# Antibody mutations against an HxlR-family regulator

The target is an HxlR-family transcriptional regulator from Sinomicrobium oceani.

Target sequence: MPFSTRETSEKTNVKPVSVLFDLLGRSRAVDILWYLSSGTRTFRKLRDHCSPVSPTTLDKRLKELIQGCLIEKIPEGYALTTQGKDILEILKPLEPWATQWASMFEKP

Starting antibody Fv, numbered sequentially along each chain: VH: EVQLVESGGGLVQPGGSLRLSCAASGYTFDGYDINWVRQAPGKGLEWMGWIDSDLGLTIYADSVKGRFTFSLDTSKSTAYLQMNSLRAEDTAVYYCARLPFILAAGYWGQGTLVTVSS VL: DIQMTQSPSSLSASVGDRVTITCKASQNISRQLAWYQQKPGKAPKALIYSASYLSSGVPYRFSGSGSGTDFTLTISSLQPEDFATYYCQQEDGDVYTFGQGTKVEIK

A model of the two together, with the target as the first chain:
């Protein structure tokens, strides 16, 4: 279902990037996106990957990501949209950056 | 415009059964959960549970677990609440609602009254 | 289950007053909190979701704030049509719970 058929709040003082951070900051949200980067996954495979997580919590996360147009439900399961692939490409540089950042916690 | 319309309320005796309907329009039904909320006369709102529009997952509040069942007919964009073993304390206005997500506001029906008395 | 406690249970205020209603959660619920308005004999109406996002068609005099356990609904200049009962609700857990409500009366 395209995002344009869903209702969203219209707030002139709400920054889009803040909405994005709220969405991605939900438990398992980014983890789900990364797991889907390697292909379509069923609800069962997502639940196993995200364990421990309740099925109702996982379902809520998936619906939030669908509302945010980052994933879509198709007959084979859940898959990234074009926007989902795009945001993961934007996030990829954070992996090496975060590794280097984390090494600073352990400086002798 | 998003609309939710409850129906099926009425007077029923203790121990009886009643089925409520919640007809939805103005949005894609299978993209949202339906929540059931009730309000006893003069009291606050009580969340009763929800049903997932896609997977059929359900959560029931303890107060209704085992006696009430949620179901869906997606071809009719309609949710159902089957109430069994009704008690006087189940007397309330029953609402169906699409509660807010992080990206979307919530919507409520106008409610339907269920009166349980002998 | 996550318990939601609203304060005060009721209040009286004059037109034009700033009104503040608080809601405290028994555990961290992040920003997963909504505010509803209910007028006598009517269904609840959504005011605020995700703690601070104003619902469409709701006057700008309403605002929400908070994160974690402490949340506030503010009406910056109370109007006669704001006479109602207000409820908070958390949506972080599997079982969603409402606060007990706050009745706002206009003097």

All structures and effects described here come from computer predictions of the interface, not from experiments.

## Heavy-chain L103D

Heavy-chain Leu103, in CDR-H3, rests against the target's Val19 and Gln67. What does aspartate do here?

Predicted binding is far weaker, and the starting design remains the current lead. The model cannot place the mutant reliably, probably because a short, charged side chain suits this partly nonpolar site poorly.

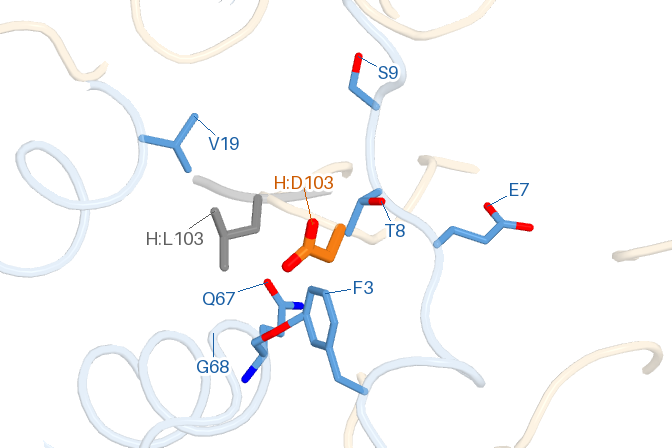
Heavy-chain L103D overlaid on the earlier pose, with the old side chain gray, the new one orange and target residues, including Val19 and Gln67, blue. These views use one predicted model apiece and draw its polar contacts as dashes; the discussion ignores those that don't recur across predictions.

## Heavy-chain D52T

Heavy-chain Asp52, in CDR-H2, forms a salt bridge with target Lys63 but lies near the like-charged Asp59. How does neutral threonine compare?

Computed binding goes up, making this mutant the current lead. Thr52 hardly reaches either residue, and light-chain Tyr96 gains a hydrogen bond to target Lys60. Relief from repulsion may outweigh the lost salt bridge.

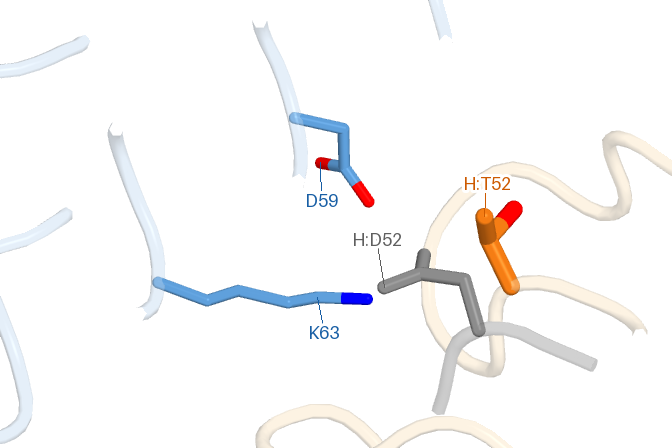
Heavy-chain D52T beside target Asp59 and Lys63.

## Light-chain Y53R

Light-chain Tyr53, in CDR-L2, lies against target Val14 and Val19 and hydrogen-bonds to Asp22. What follows from arginine?

Predicted affinity is lower, so tyrosine stays. Arg53 keeps the valine contacts and forms a salt bridge with Asp22, so the contacts do not explain the loss.

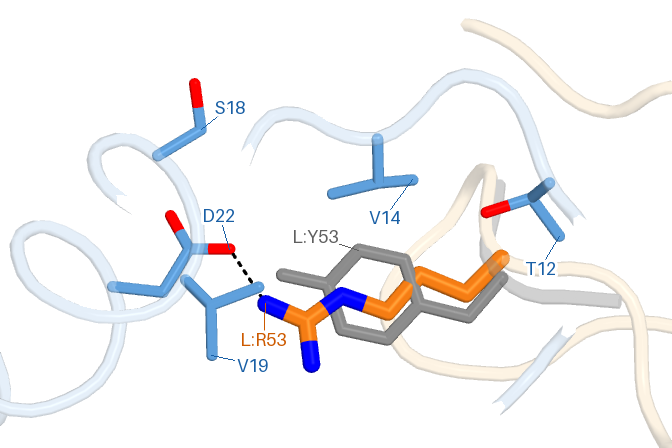
Light-chain Y53R with target Val14, Val19 and Asp22.

## Heavy-chain Y32L and F101L, light-chain Y53I and D94I

Heavy-chain Tyr32 grazes target Gln67, and Phe101 packs against Lys63 and Gln67. Light-chain Tyr53 meets target Val14, Val19 and Asp22, while Asp94 hydrogen-bonds to Ser54, Thr56 and Thr57. What if all four become aliphatic?

The mutant is far less likely to bind, by the model, and is dropped. No dependable pose emerges. Lost rings and hydrogen bonds could both matter, but no single mutation can be blamed.

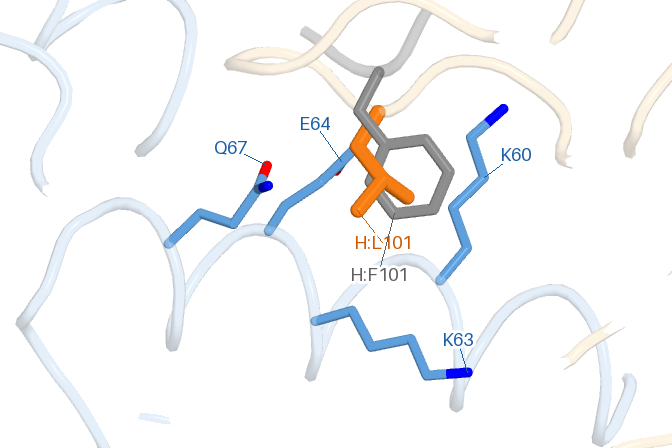
Heavy-chain F101L near target Lys60, Lys63, Glu64 and Gln67.

## Light-chain S30N

Light-chain Ser30, in CDR-L1, has no lasting contact with the target. Does asparagine change anything?

Computed binding is about the same, and the current lead stands. Asn30 also stays clear of the target, which probably explains the result.

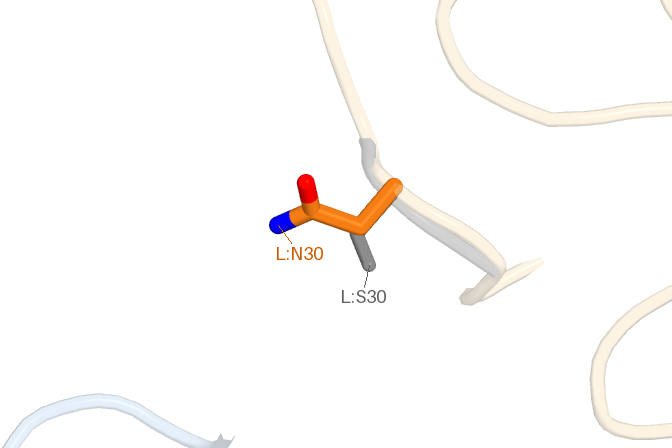
Light-chain S30N, with no target residue near enough to show.

## Light-chain G93F

Light-chain Gly93, in CDR-L3, makes no consistent contact either. What happens with phenylalanine?

Predicted binding is weaker, and glycine is kept. Phe93 finds no partner, while heavy-chain Phe101 loses target Lys63 and Ile102 loses Arg26 and Glu64. The bulky ring may disturb the neighboring loop indirectly.

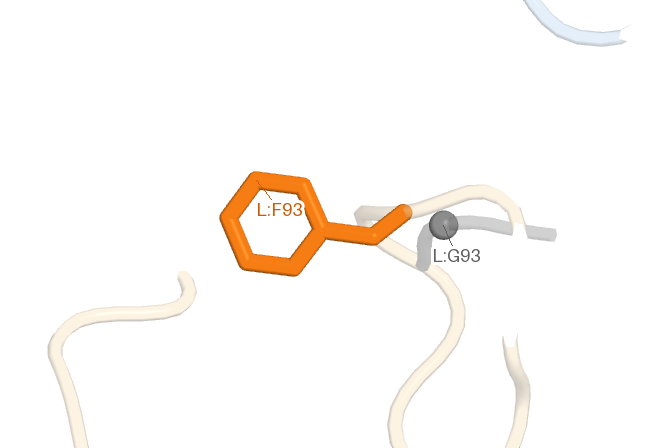
Light-chain G93F, with no target residue within drawing range.

## Heavy-chain L103N

In the current lead, heavy-chain Leu103 touches target Leu23 and Gln67. How does uncharged asparagine fare?

Computed binding goes down sharply, so leucine stays. The pose is unresolved, as with aspartate, suggesting that short polar side chains suit this site poorly even without a charge.

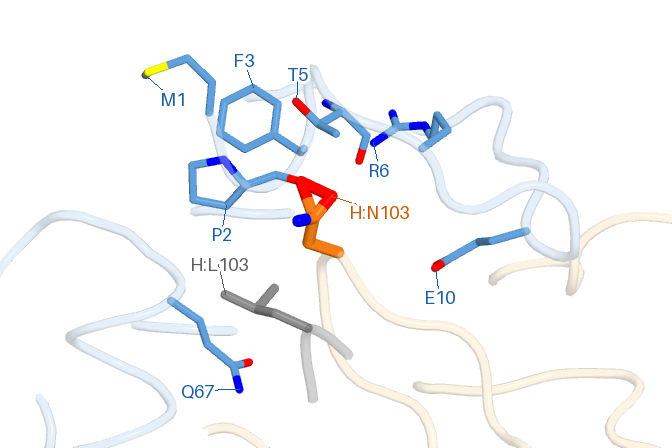
Heavy-chain L103N near target Phe3 and Gln67.

## Heavy-chain I102F, light-chain Q32R, Y53A and D92W

Heavy-chain Ile102 packs against target Asp22, Leu23, Arg26 and Glu64. Light-chain Gln32 hydrogen-bonds to target Arg26, Asp92 forms a salt bridge with it, and Tyr53 meets Val14, Val19 and Asp22. What do these mutations do together?

Predicted affinity is higher, and all four enter the current lead. The pose shifts: heavy-chain Phe102 lies against target Leu23, Glu64 and Gln67, while Phe101 and Leu103 gain backbone hydrogen bonds with Gln67.

Light-chain Arg32 pairs with target Asp22 and Glu64, despite the nearby positive Arg26. Trp92 packs against Arg26 and makes a backbone hydrogen bond with it, and Ala53 only brushes Thr12. Aromatic packing and charge pairing plausibly help, but the credit belongs to the set.

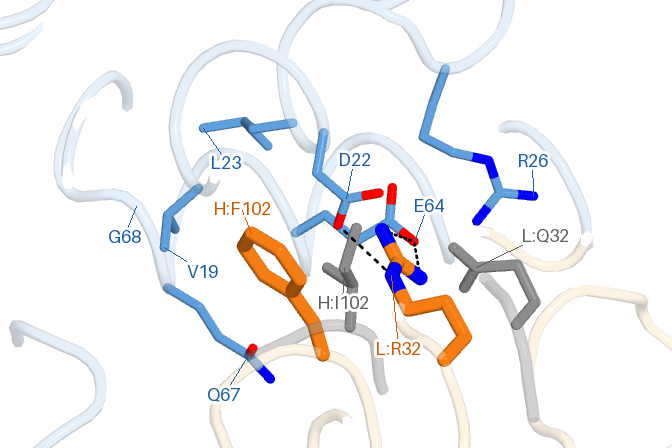
Heavy-chain I102F and light-chain Q32R among target Asp22, Leu23, Arg26, Glu64 and Gln67.

## Heavy-chain L55Y, light-chain S30N

Heavy-chain Leu55 touches target Phe43, and light-chain Ser30 now hydrogen-bonds to Asp22. What comes of changing both?

The mutant is more likely to bind, by the model, and becomes the current lead. Tyr55 keeps Phe43 and adds a hydrogen bond to target Tyr78, whereas Asn30 scarcely reaches Asp22. Tyrosine's ring and hydroxyl are a plausible source of the gain, though L55Y is not tested alone.

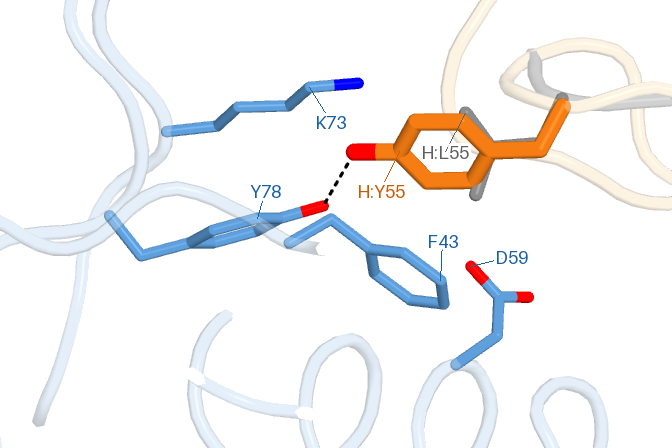
Heavy-chain L55Y with target Phe43 and Tyr78.

## Heavy-chain D54Q, F102H and A104K, light-chain A53T

Heavy-chain Asp54 pairs with target Lys73 near Asp59, Phe102 contacts Leu23, Glu64 and Gln67, and Ala104 skims Gln67. Light-chain Ala53 brushes target Thr12. How does this combination perform?

Predicted binding is much weaker, and none of it is kept. With no trustworthy pose, the lost salt bridge, the more polar ring and the added lysine are all possible causes.

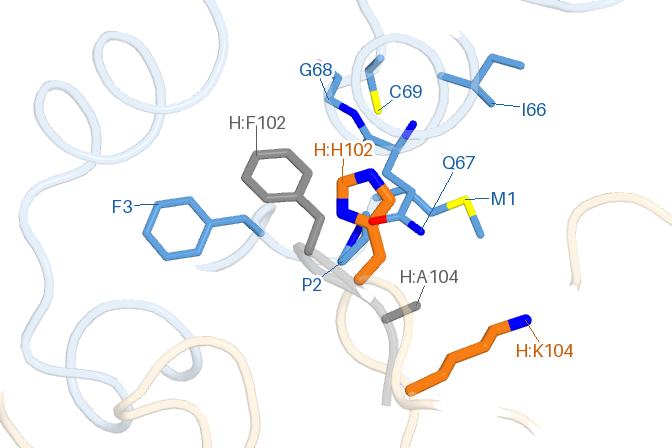
Heavy-chain F102H and A104K overlaid on the earlier pose, near target Phe3, Ile66 and Gln67.

## Heavy-chain L103V

Heavy-chain Leu103 now contacts target Pro2, Val19 and Gln67, the last also through a backbone hydrogen bond. What is the effect of valine?

Computed binding goes down, leaving the current lead unchanged. Val103 retains Gln67 and touches Phe3 but loses Pro2 and Val19. It is nonpolar, yet perhaps too short to fill the site.

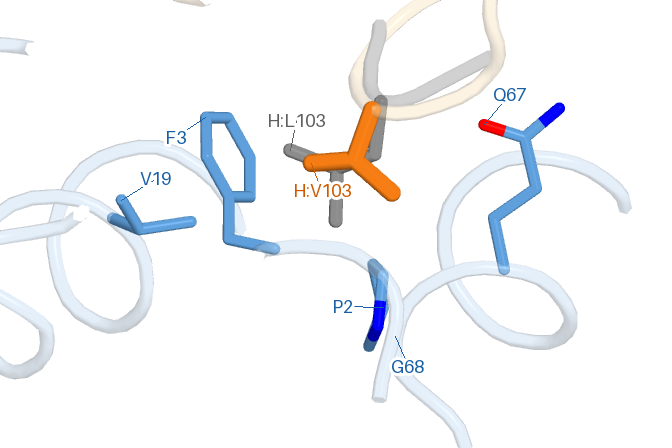
Heavy-chain L103V near target Pro2, Phe3, Val19 and Gln67.

## Light-chain S52I

Light-chain Ser52 touches target Thr12 and hydrogen-bonds to its backbone. How does isoleucine compare?

Predicted affinity is essentially unchanged, and serine stays. Ile52 packs against target Phe3, Thr12 and Val14, perhaps just offsetting the lost hydrogen bond and heavy-chain Leu103's lost contact with Val19.

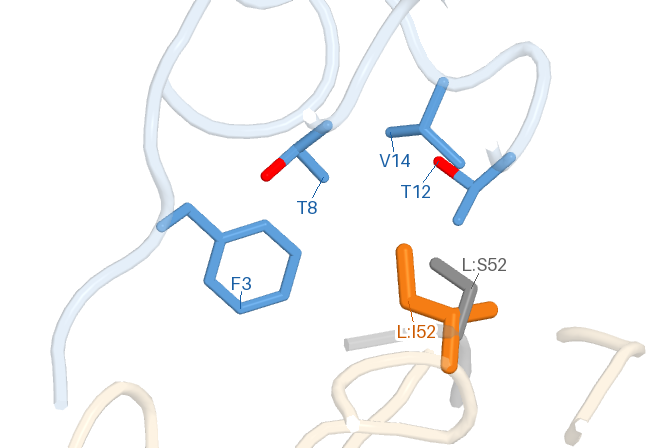
Light-chain S52I with target Phe3, Thr12 and Val14.

## Light-chain R31L

Light-chain Arg31 lies against target Val14, hydrogen-bonds to the Ser18 backbone and forms a salt bridge with Asp22. What does leucine do?

The mutant is less likely to bind, by the model, and is set aside. Leu31 hardly touches those residues, although neighboring Arg32 picks up Asp22. Arginine's reach and charge both seem useful.

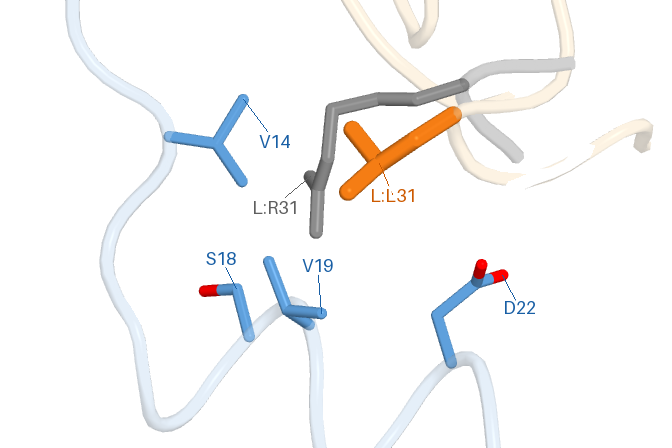
Light-chain R31L facing target Val14, Ser18 and Asp22.

## Heavy-chain L103Q

What if glutamine replaces heavy-chain Leu103 against target Pro2, Val19 and Gln67?

Predicted affinity is lower, so leucine remains. Gln103 keeps Val19 and the backbone hydrogen bond but no longer packs against Pro2 or Gln67, and heavy-chain Phe101 loses its hydrogen bond to Gln67. Taken together, the substitutions suggest this site favors both leucine's size and its nonpolar character.

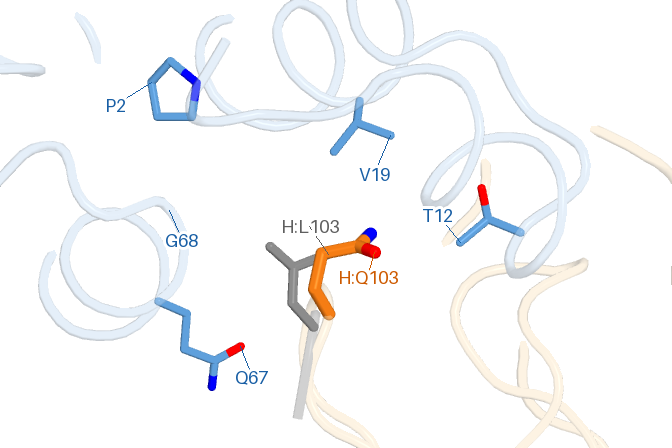
Heavy-chain L103Q near target Pro2, Val19 and Gln67.

## Light-chain R31S and G93V

Light-chain Arg31 engages target Val14, Ser18 and Asp22, and Gly93 now makes a backbone hydrogen bond with Lys60. How do serine and valine fare?

Predicted binding is weaker, and neither is adopted. Both new residues lack stable target contacts. Losing Arg31 probably contributes, as R31L suggests, but valine's share is unknown.

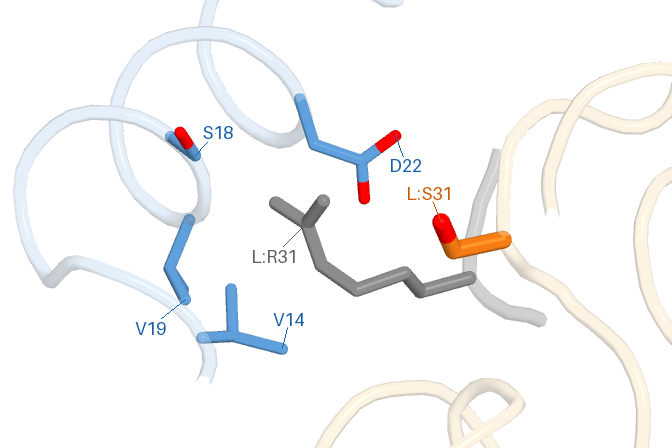
Light-chain R31S opposite target Val14, Ser18 and Asp22.

## Heavy-chain F102I

Heavy-chain Phe102 sits against target Leu23, Glu64 and Gln67. What happens when the original isoleucine returns?

Computed binding goes down steeply, and phenylalanine is retained. The model finds no convincing pose. Isoleucine served in the earlier arrangement, but the shifted interface appears to depend on the larger, flat ring.

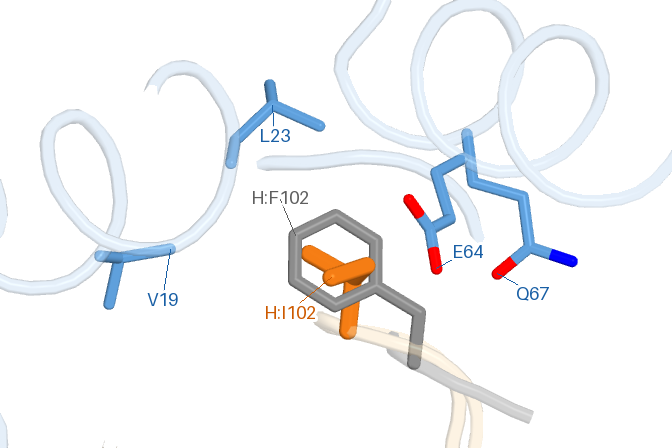
Heavy-chain F102I with target Leu23, Glu64 and Gln67.

## Heavy-chain L57V, F101W and F102S, light-chain Y96F

Heavy-chain Leu57 touches target Pro55 and Thr56. Phe101 contacts Lys60, Lys63, Glu64 and Gln67, and Phe102 contacts Leu23, Glu64 and Gln67. Light-chain Tyr96 grazes target Lys60. What results from replacing all four?

Predicted affinity is far lower, and the current lead holds. The pose is uncertain. Removing the Phe102 ring is a reasonable suspect given F102I, although the other mutations may contribute.

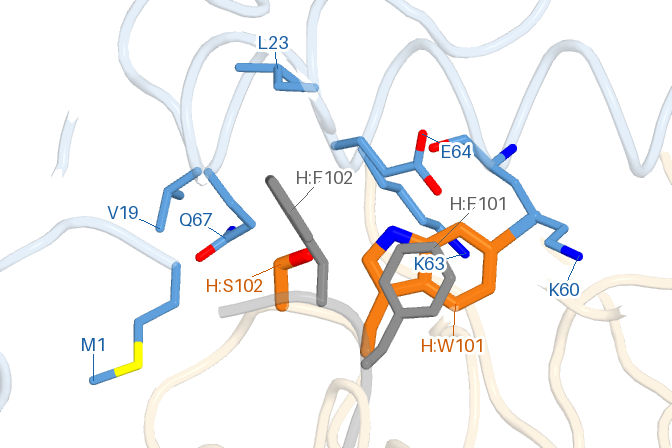
Heavy-chain F101W and F102S near target Leu23, Lys60, Lys63, Glu64 and Gln67.

## Light-chain G93N

Light-chain Gly93 makes a backbone hydrogen bond with target Lys60. What does asparagine bring?

Predicted binding is stronger, and this mutant becomes the current lead. Asn93 has no persistent target contact, but light-chain Tyr96 regains a hydrogen bond to Lys60, and heavy-chain Asp54 a salt bridge with Lys63. The benefit seems indirect, perhaps through a loop shape that phenylalanine and valine do not support.

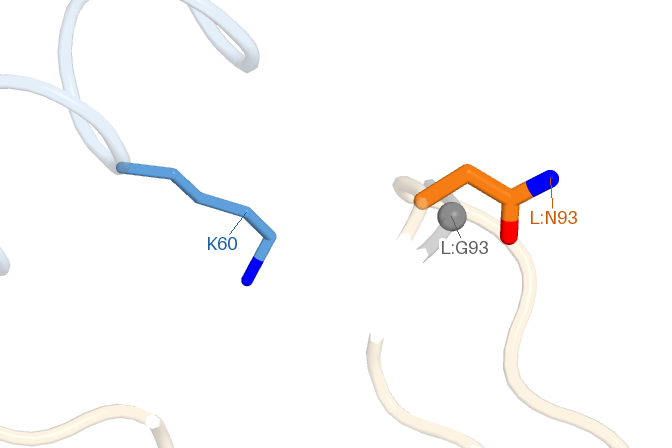
Light-chain G93N near target Lys60.

## The resulting design and the target's preferences

The best design carries heavy-chain D52T, L55Y and I102F with light-chain S30N, Q32R, Y53A, D92W and G93N. Its predicted binding is far stronger than the starting antibody's, and its interface is modelled with confidence.

Final sequence: VH: EVQLVESGGGLVQPGGSLRLSCAASGYTFDGYDINWVRQAPGKGLEWMGWITSDYGLTIYADSVKGRFTFSLDTSKSTAYLQMNSLRAEDTAVYYCARLPFFLAAGYWGQGTLVTVSS VL: DIQMTQSPSSLSASVGDRVTITCKASQNINRRLAWYQQKPGKAPKALIYSASALSSGVPYRFSGSGSGTDFTLTISSLQPEDFATYYCQQEWNDVYTFGQGTKVEIK

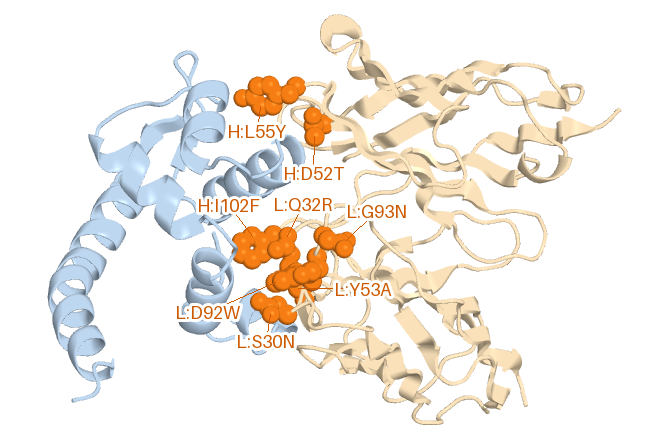
The final complex, with the target pale blue, the antibody pale orange and side chains that differ from the start as orange spheres.

The predictions favor a nonpolar CDR-H3 against the target's helices. The clearest preferences are heavy-chain Phe102 against target Leu23, Glu64 and Gln67, and Leu103 against Val19 and Gln67. Phe101 packs alongside them, though it is never changed alone.

Around this core, the modelled interface matches charges. Light-chain Arg31 pairs with target Asp22 and Arg32 with Glu64, while heavy-chain Asp33 and Asp54 meet target Lys60, Lys63 and Lys73. Aromatic residues complete the surface: heavy-chain Tyr55 at target Phe43 and Tyr78, light-chain Trp92 at Arg26, and heavy-chain Trp50 and light-chain Tyr96 at Lys60.

Neutral threonine is favored over aspartate at heavy-chain 52, near target Asp59, and asparagine is favored at light-chain 93. The predictions argue against polar or smaller residues at heavy-chain 103, losing the phenylalanine at heavy-chain 102, removing light-chain Arg31 and placing a bulky ring at light-chain 93.